Antibody Fv design against a Psychroflexus YceI-like protein

The starting design was an antibody Fv whose VH loops lay along a strand, loop and strand segment of the target, with the third VL loop reaching the turn. The target was a lipid/polyisoprenoid-binding YceI-like domain-containing protein from Psychroflexus, possibly just one domain of it. All structures and changes in binding described here were computed, and none was checked by measurement.

Target sequence: MTIGLALQAQEKFNFTNHKILIEGTSNIHDWEMEVEEADGFIEMKMENDKLNISNISLTIPIKSMKSGKGKMDSNTYEALKEEKNPNITFSFLEATQLEKTGNFTYTANLKGNLSIAGNTQVVSIPVEIDNNQTSLVANYTITMTDFGVDPPTAMFGTIKTGDAVNINFNLNYNKQ

Starting design: VH: QVQLQQPGTDLVKPGASVKLSCKASGYPVTISVLHWVKQRPGQGLEWIGNIFISDGDTNQNEKFKNKATLTVDKSSSTAYMHLSSLTSEDSAVYYCAINTIRNMYWGQGTTLTVSS VL: DIVMTQSQKFMSTSVGDRVSVTCKASQNIGSNLAWYQQKPGQSPKALIYSASSRVSGVPDRFTGSGSGTDFTLTISDVQSEDLTEYFCEQDYTLPLTFGGGTKLEIK

Folding the sequences together gives this model.
Amino acid sequence: MTIGLALQAQEKFNFTNHKILIEGTSNIHDWEMEVEEADGFIEMKMENDKLNISNISLTIPIKSMKSGKGKMDSNTYEALKEEKNPNITFSFLEATQLEKTGNFTYTANLKGNLSIAGNTQVVSIPVEIDNNQTSLVANYTITMTDFGVDPPTAMFGTIKTGDAVNINFNLNYNKQ
Amino acid sequence: QVQLQQPGTDLVKPGASVKLSCKASGYPVTISVLHWVKQRPGQGLEWIGNIFISDGDTNQNEKFKNKATLTVDKSSSTAYMHLSSLTSEDSAVYYCAINTIRNMYWGQGTTLTVSS
Amino acid sequence: DIVMTQSQKFMSTSVGDRVSVTCKASQNIGSNLAWYQQKPGQSPKALIYSASSRVSGVPDRFTGSGSGTDFTLTISDVQSEDLTEYFCEQDYTLPLTFGGGTKLEIK
Repeated sequence: MTIGLALQAQEKFNFTNHKILIEGTSNIHDWEMEVEEADGFIEMKMENDKLNISNISLTIPIKSMKSGKGKMDSNTYEALKEEKNPNITFSFLEATQLEKTGNFTYTANLKGNLSIAGNTQVVSIPVEIDNNQTSLVANYTITMTDFGVDPPTAMFGTIKTGDAVNINFNLNYNKQ
Repeated sequence: QVQLQQPGTDLVKPGASVKLSCKASGYPVTISVLHWVKQRPGQGLEWIGNIFISDGDTNQNEKFKNKATLTVDKSSSTAYMHLSSLTSEDSAVYYCAINTIRNMYWGQGTTLTVSS
Repeated sequence: DIVMTQSQKFMSTSVGDRVSVTCKASQNIGSNLAWYQQKPGQSPKALIYSASSRVSGVPDRFTGSGSGTDFTLTISDVQSEDLTEYFCEQDYTLPLTFGGGTKLEIK
């Protein structure tokens, strides 16, 4: 007598709601920009009470990044070489250290290709997933010079931007 | 949310040195600039300088350039201010602070007393 | 260095009143001004950033206004806990500089 395993097909969930903050500092104070547009998805399935993540994609148009100050925004777009590289992208490679932490909650490291300003780095982003709230949450710190981006400086007025930047992700997903 | 932890008091003799600490936590404080501010009794607030927690780069008020030396332990997000050649003029409350633009978070301050 | 001047060291008021604390910068600082409250024996608490934006959790009775060189913190419907000291600070350029403070006292 043979006992078969039932396998669920992977399902695609679009990111339908987002709050993405880009946070940094200067020689005077911290600053932030909010991303107004982001597009992406997560593909995942439940298999024997385990979450399996097969794909994640996220695209952020650089022109959707807003500080509330138009001059800061345009300086940022220039520093990120927006004319030739209009998007920041994350392309999934694998999920590691995927662990269930509660009835609907999981943690994982999302390994993928992060492309900024025409430069790609392999990153591993720790995430928290809550399938009851349908949320994916992460914080990840990058160094602008690792992507060939010189931190902006305003020599007149002596404002000097710090190299470290944190990206705070709060994403919601729905089945497509 | 940022939390800044400072020791409450320190008592030192004139001519000595002291190293004040400020441990930052919460928010991604590793990307922040941390400020030091002096407040003498009956006087206003004076900015001493700041330090980038990520790399230890500093900006310092010229008034304090020969008095205060700022350092940081990045791994613990603990900032230090070394005060040298202490006099009664150095008796004050010393605050650390982080400005996140939407808020300014202050430590509770360390009261330094320089007494012969 | 930018000098921040709070011309009145003390101001008398009553619970329920409206009071305005002023701050003047020695040069144009745009909107790069913050207001702090400090109670005796406590660290400063931020009230207003960017001249007019209220820090989260600060009561609506605190309002910041002004730009350039002349700035005002207005407290409507003064409460007993508001009878303490207020400082302005510019974050336009280094070194950061503070006003001398204004103490609100009961009339």

Residues are numbered sequentially along each chain, not by an antibody scheme. VH I31 lay against target strand residues E23, G24, A164 and N166, and VH Y27 and S32 hydrogen-bonded to target D30. VH V33, H35, N50 and F52, with VL L94, surrounded target T25 to H29. In CDR-H3, VH N99 paired backbones with target D30, and VH R102 formed a salt bridge with target E32.

Trial 1 combined VH I31W and D57N and came out behind the start in the prediction. The tryptophan in CDR-H1 reached target D30 but gave up A164, and VH P28 left target N166. Position 57 made no lasting contact either way, so the bulky ring was the likelier cause.

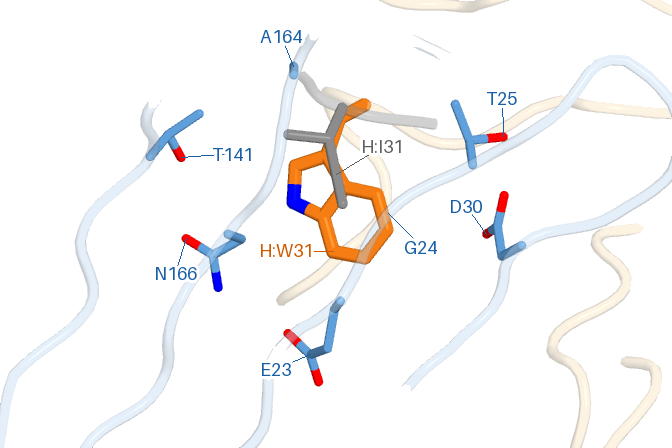
VH I31W near target E23, G24, D30, A164 and N166, with the old side chain gray, the new one orange and target residues blue. Only one of the repeated predictions is pictured each time, with dashes for its possible hydrogen bonds; the text follows the consensus of the predictions, so the two can differ.

Trial 2, VH T100K with VL Y92L, left predicted affinity about level. The lysine formed a salt bridge with target D30, but VH R102 lost its own with target E32, so the changes may have cancelled. The leucine only grazed target I28 and I159.

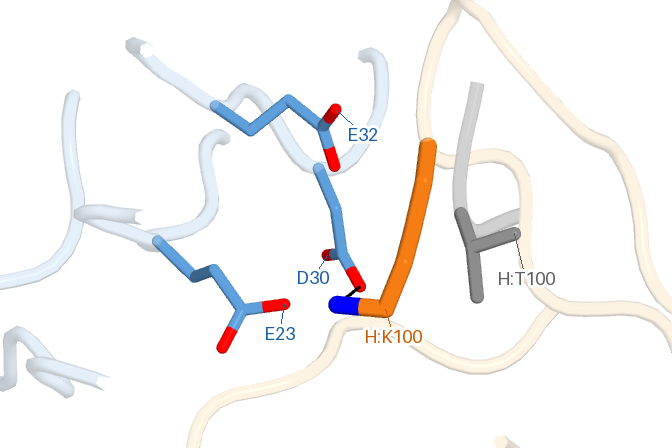
VH T100K with target E23, D30 and E32.

Trial 3 made VH Y27H and T100G and outperformed the start in silico, becoming the working design. Where tyrosine had bonded to target D30, histidine hydrogen-bonded to target E23 and N139. Glycine made little contact, but neighbouring VH I101 shifted from target H29 onto D30 and W31. Its backbone freedom may have let CDR-H3 settle against the strand, although neither mutation was tested alone.

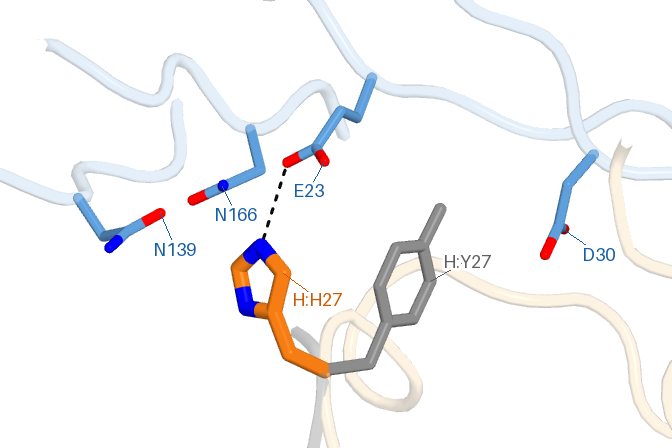
VH Y27H with target E23, D30, N139 and N166.

In trial 4, VH V33K and H35L were predicted to impair binding severely. The lysine lay along target S26 to I28 and bonded to the I28 backbone, but the backbone bond from position 33 to target T25 disappeared. Leucine lost the histidine's hold on target I28, and VH H27, P28 and I31 lost strand contacts. A long, charged side chain at 33 may have displaced CDR-H1.

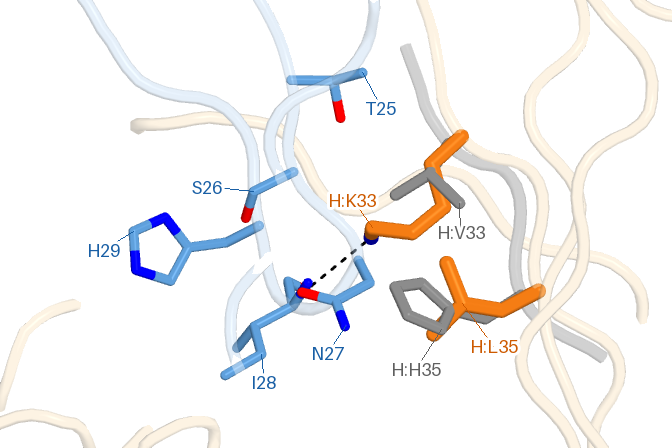
VH V33K and H35L beside target T25 to H29.

With VH D55W and I101R, trial 5 underperformed the working design in silico. The arginine kept target W31 and E32 and reached the S67 backbone, but left D30. The tryptophan found target G162 while VH F52 lost it, and VH H27 lost its bond to target E23. The new contacts apparently did not repay those they replaced.

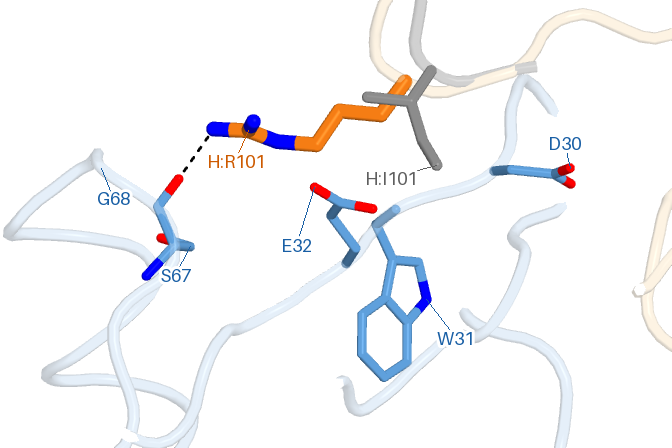
VH I101R with target D30, W31, E32 and S67.

Predicted affinity hardly moved in trial 6, which paired VH H35N and D57N. Asparagine at 35 gave up both the packing and the backbone hydrogen bond to target I28, and position 57 stayed out of contact. The histidine therefore seemed dispensable, which cast more suspicion on V33K in trial 4.

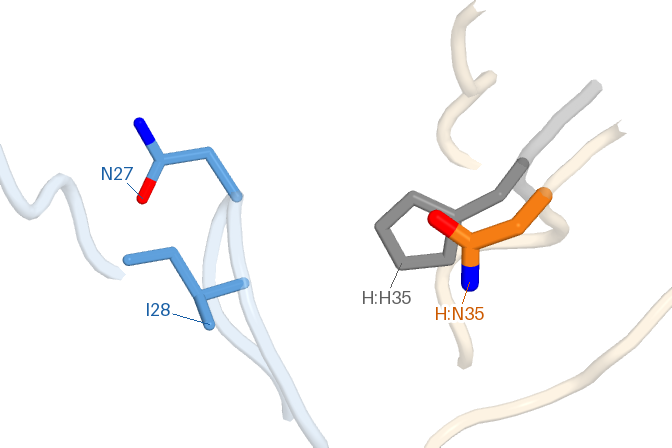
VH H35N with target N27 and I28.

Trial 7, VH I31A with G100D, came out far behind in the prediction. The variant could not be placed reliably on the target, so its contacts could not be read. Alanine would remove most of the side chain covering target E23, G24, A164 and N166, while aspartate would put negative charge near target D30. Either could have contributed.

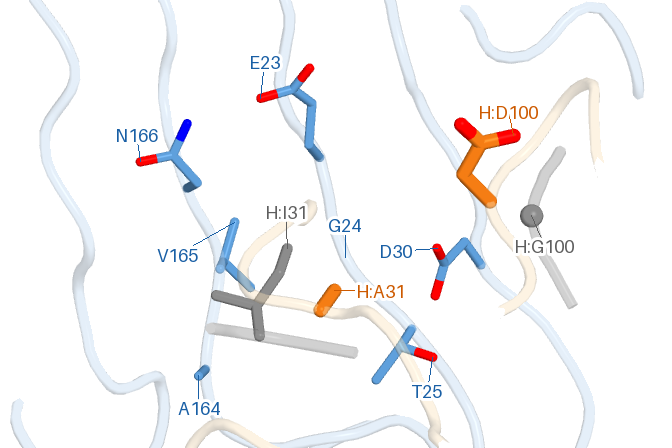
VH I31A and G100D laid onto the earlier design's pose, near target E23, G24, D30, A164 and N166.

Trial 8 introduced VH T30N and VL D91L, which were expected to enhance affinity and were carried forward. Asparagine hydrogen-bonded to target T141, where threonine had made no lasting contact. In CDR-L3, leucine packed against target I28, which aspartate had only brushed. A hydrocarbon side chain is a more natural neighbour for isoleucine than a carboxylate, though the gain belonged to the pair. It came despite the loss of the VH V33 backbone bond to target T25.

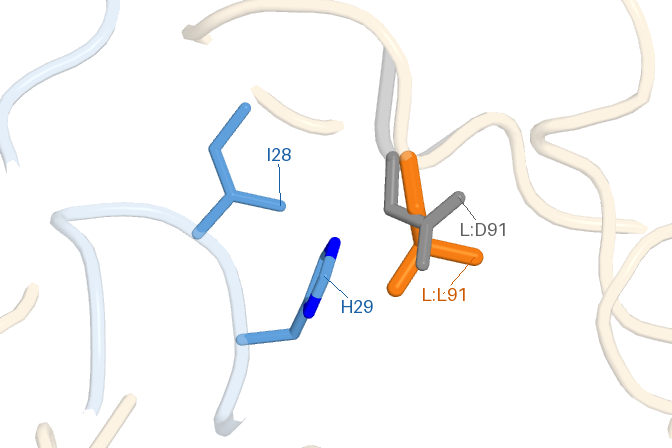
VL D91L with target I28 and H29.

Predicted affinity was much lower in trial 9, with VH S32L and G100K. Leucine could not keep the serine's hydrogen bond to target D30, and the lysine rested on D30 without a salt bridge. VH H27, I31 and H35 also lost contacts, to target N166, G24 and I28 respectively. Enlarging two small residues beside the same aspartate may have crowded the site.

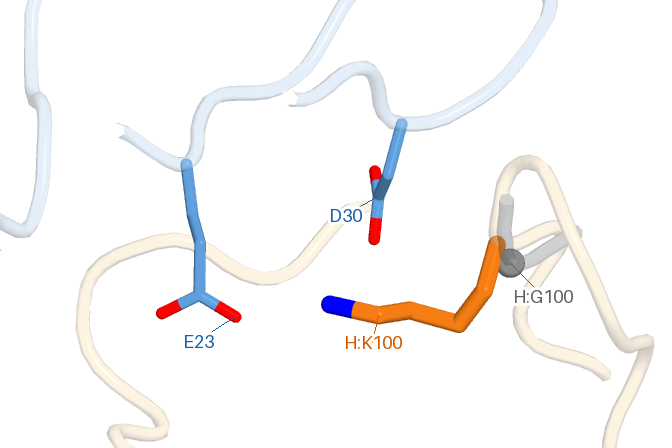
VH G100K with target E23 and D30.

Trial 10 tried VH I101P and VL L94I and was roughly even with the working design in silico. Proline covered target D30, W31 and E32 as isoleucine had, suggesting that a compact nonpolar residue sufficed. VL I94 loosened its contact with target N27 and I28, while VH V33 regained its bond to target T25.

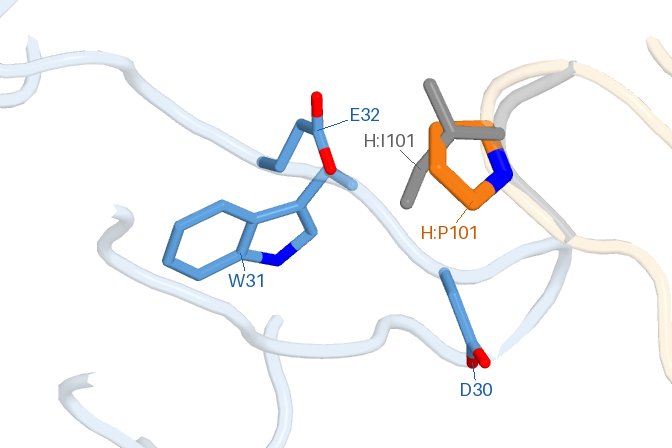
VH I101P with target D30, W31 and E32.

In trial 11, VH N30D and G100T were expected to reduce affinity sharply. Aspartate, which lacks asparagine's hydrogen-bond donor, lost target T141, and VL Y92 came away from target M155. The restored threonine only skimmed target D30, but its branched side chain may have restricted CDR-H3. These modest contact changes did not fully explain so large a drop.

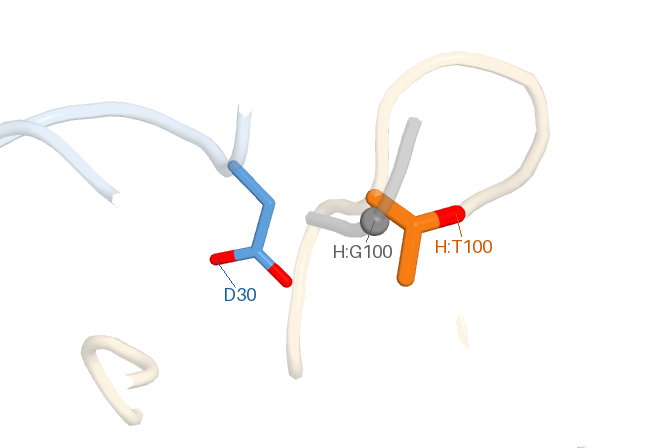
VH G100T with target D30.

VH N50S and VL L94W, in trial 12, came out behind in the prediction. The shorter serine lost the hydrogen bond to the target N27 backbone, and the tryptophan left target N27 and I28 for T158. Both mutations thus withdrew from the loop tip, and new VH V33 contacts with target T25 and N27 apparently did not compensate.

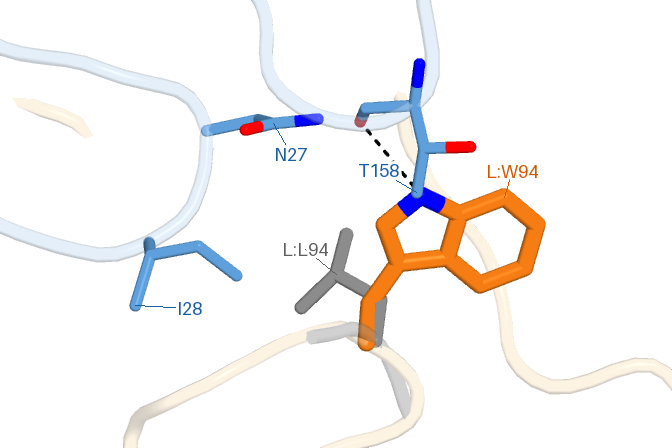
VL L94W with target N27, I28 and T158.

Trial 13, VH S32A with VL L96I, made little difference to predicted binding. Alanine lost the bond to target D30, and both VL I96 and VH H35 eased off target I28, while VH P28 and I31 found other strand contacts. Set beside trial 9, this suggested that small size mattered more at VH 32 than the hydroxyl.

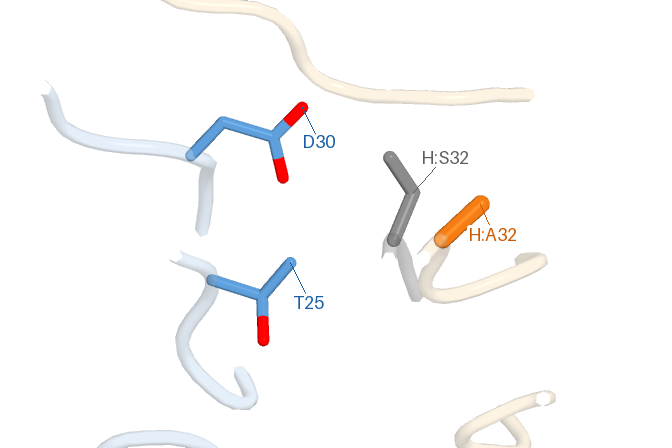
VH S32A with target T25 and D30.

Trial 14 changed CDR-H2 with VH N50K and D57E, was predicted to improve binding, and became the working design. Glutamate, one carbon longer than aspartate, turned a glancing contact with target K160 into a salt bridge. Lysine traded the backbone hydrogen bond to target N27 for packing against that residue, and VH V33 regained target T25 and H29. The salt bridge was a plausible source of the gain, but it was not isolated.

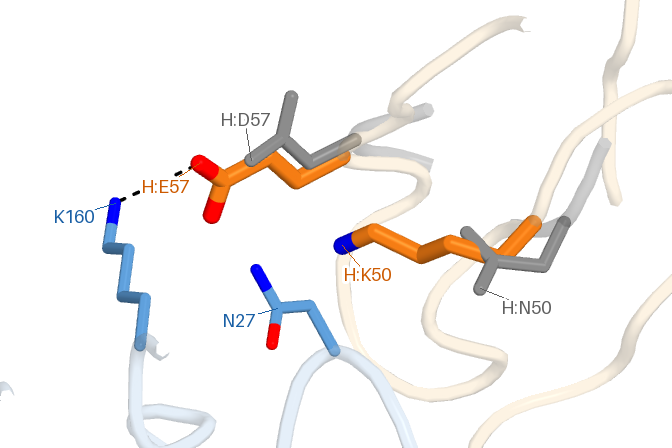
VH N50K and D57E with target N27 and K160.

Trial 15, VH F52V with VL Y92K, underperformed in silico. The phenyl ring had spanned target T25, S26, N27 and G162, whereas valine only brushed T25 and S26. The lysine gave up the tyrosine's packing on target M155. Shedding both aromatic surfaces probably outweighed the strand contacts gained by VH H27 and I31.

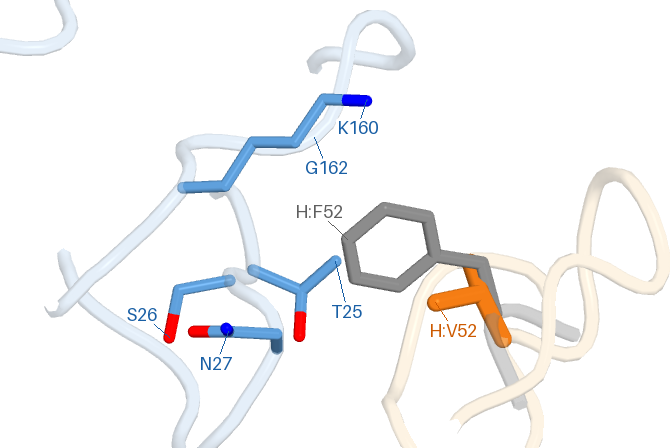
VH F52V with target T25, S26, N27, K160 and G162.

The best design was that of trial 14, carrying VH Y27H, T30N, N50K, D57E and T100G with VL D91L. It came out far ahead of the start in the prediction, with a confidently modelled interface.

Final design: VH: QVQLQQPGTDLVKPGASVKLSCKASGHPVNISVLHWVKQRPGQGLEWIGKIFISDGETNQNEKFKNKATLTVDKSSSTAYMHLSSLTSEDSAVYYCAINGIRNMYWGQGTTLTVSS VL: DIVMTQSQKFMSTSVGDRVSVTCKASQNIGSNLAWYQQKPGQSPKALIYSASSRVSGVPDRFTGSGSGTDFTLTISDVQSEDLTEYFCEQLYTLPLTFGGGTKLEIK

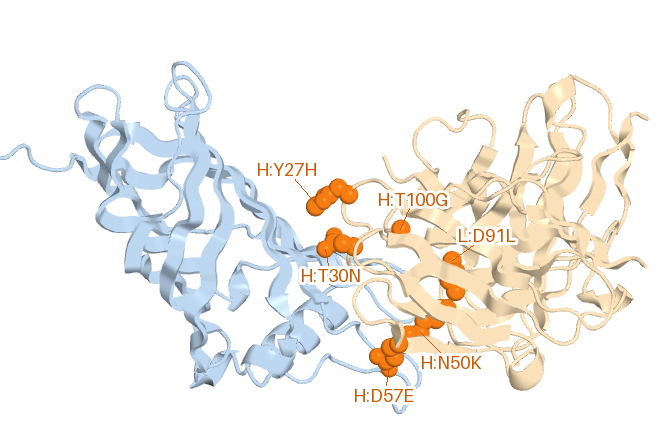
The final complex, with the target pale blue, the binder pale orange and side chains that differ from the start as orange spheres.

The predictions favor a binder that encloses the target loop from S26 to H29 and follows the strands on both sides. At the loop, they favor leucines at VL 91, 94 and 96 around target I28, an aromatic ring at VH 52, valine at VH 33, and a side chain at VH 50 long enough to reach target N27. Along the strands, they favor a medium hydrophobic residue at VH 31, a small one at VH 32, glycine at VH 100 and a compact nonpolar one at VH 101, with VH N99 pairing backbones with target D30. Polar partners suit the rim: VH H27 for target E23, VH N30 for target T141, VH E57 for target K160 and VH R102 for target E32.

The changes to avoid are those seen in the variants with lower predicted affinity: tryptophan or alanine at VH 31, bulk at VH 32, lysine at VH 33, aspartate at VH 30, arginine at VH 101, replacing VH G100, shrinking VH 50 or 52, and tryptophan at VH 55 or VL 94. Every trial changed two residues, so each single-position preference remains an inference.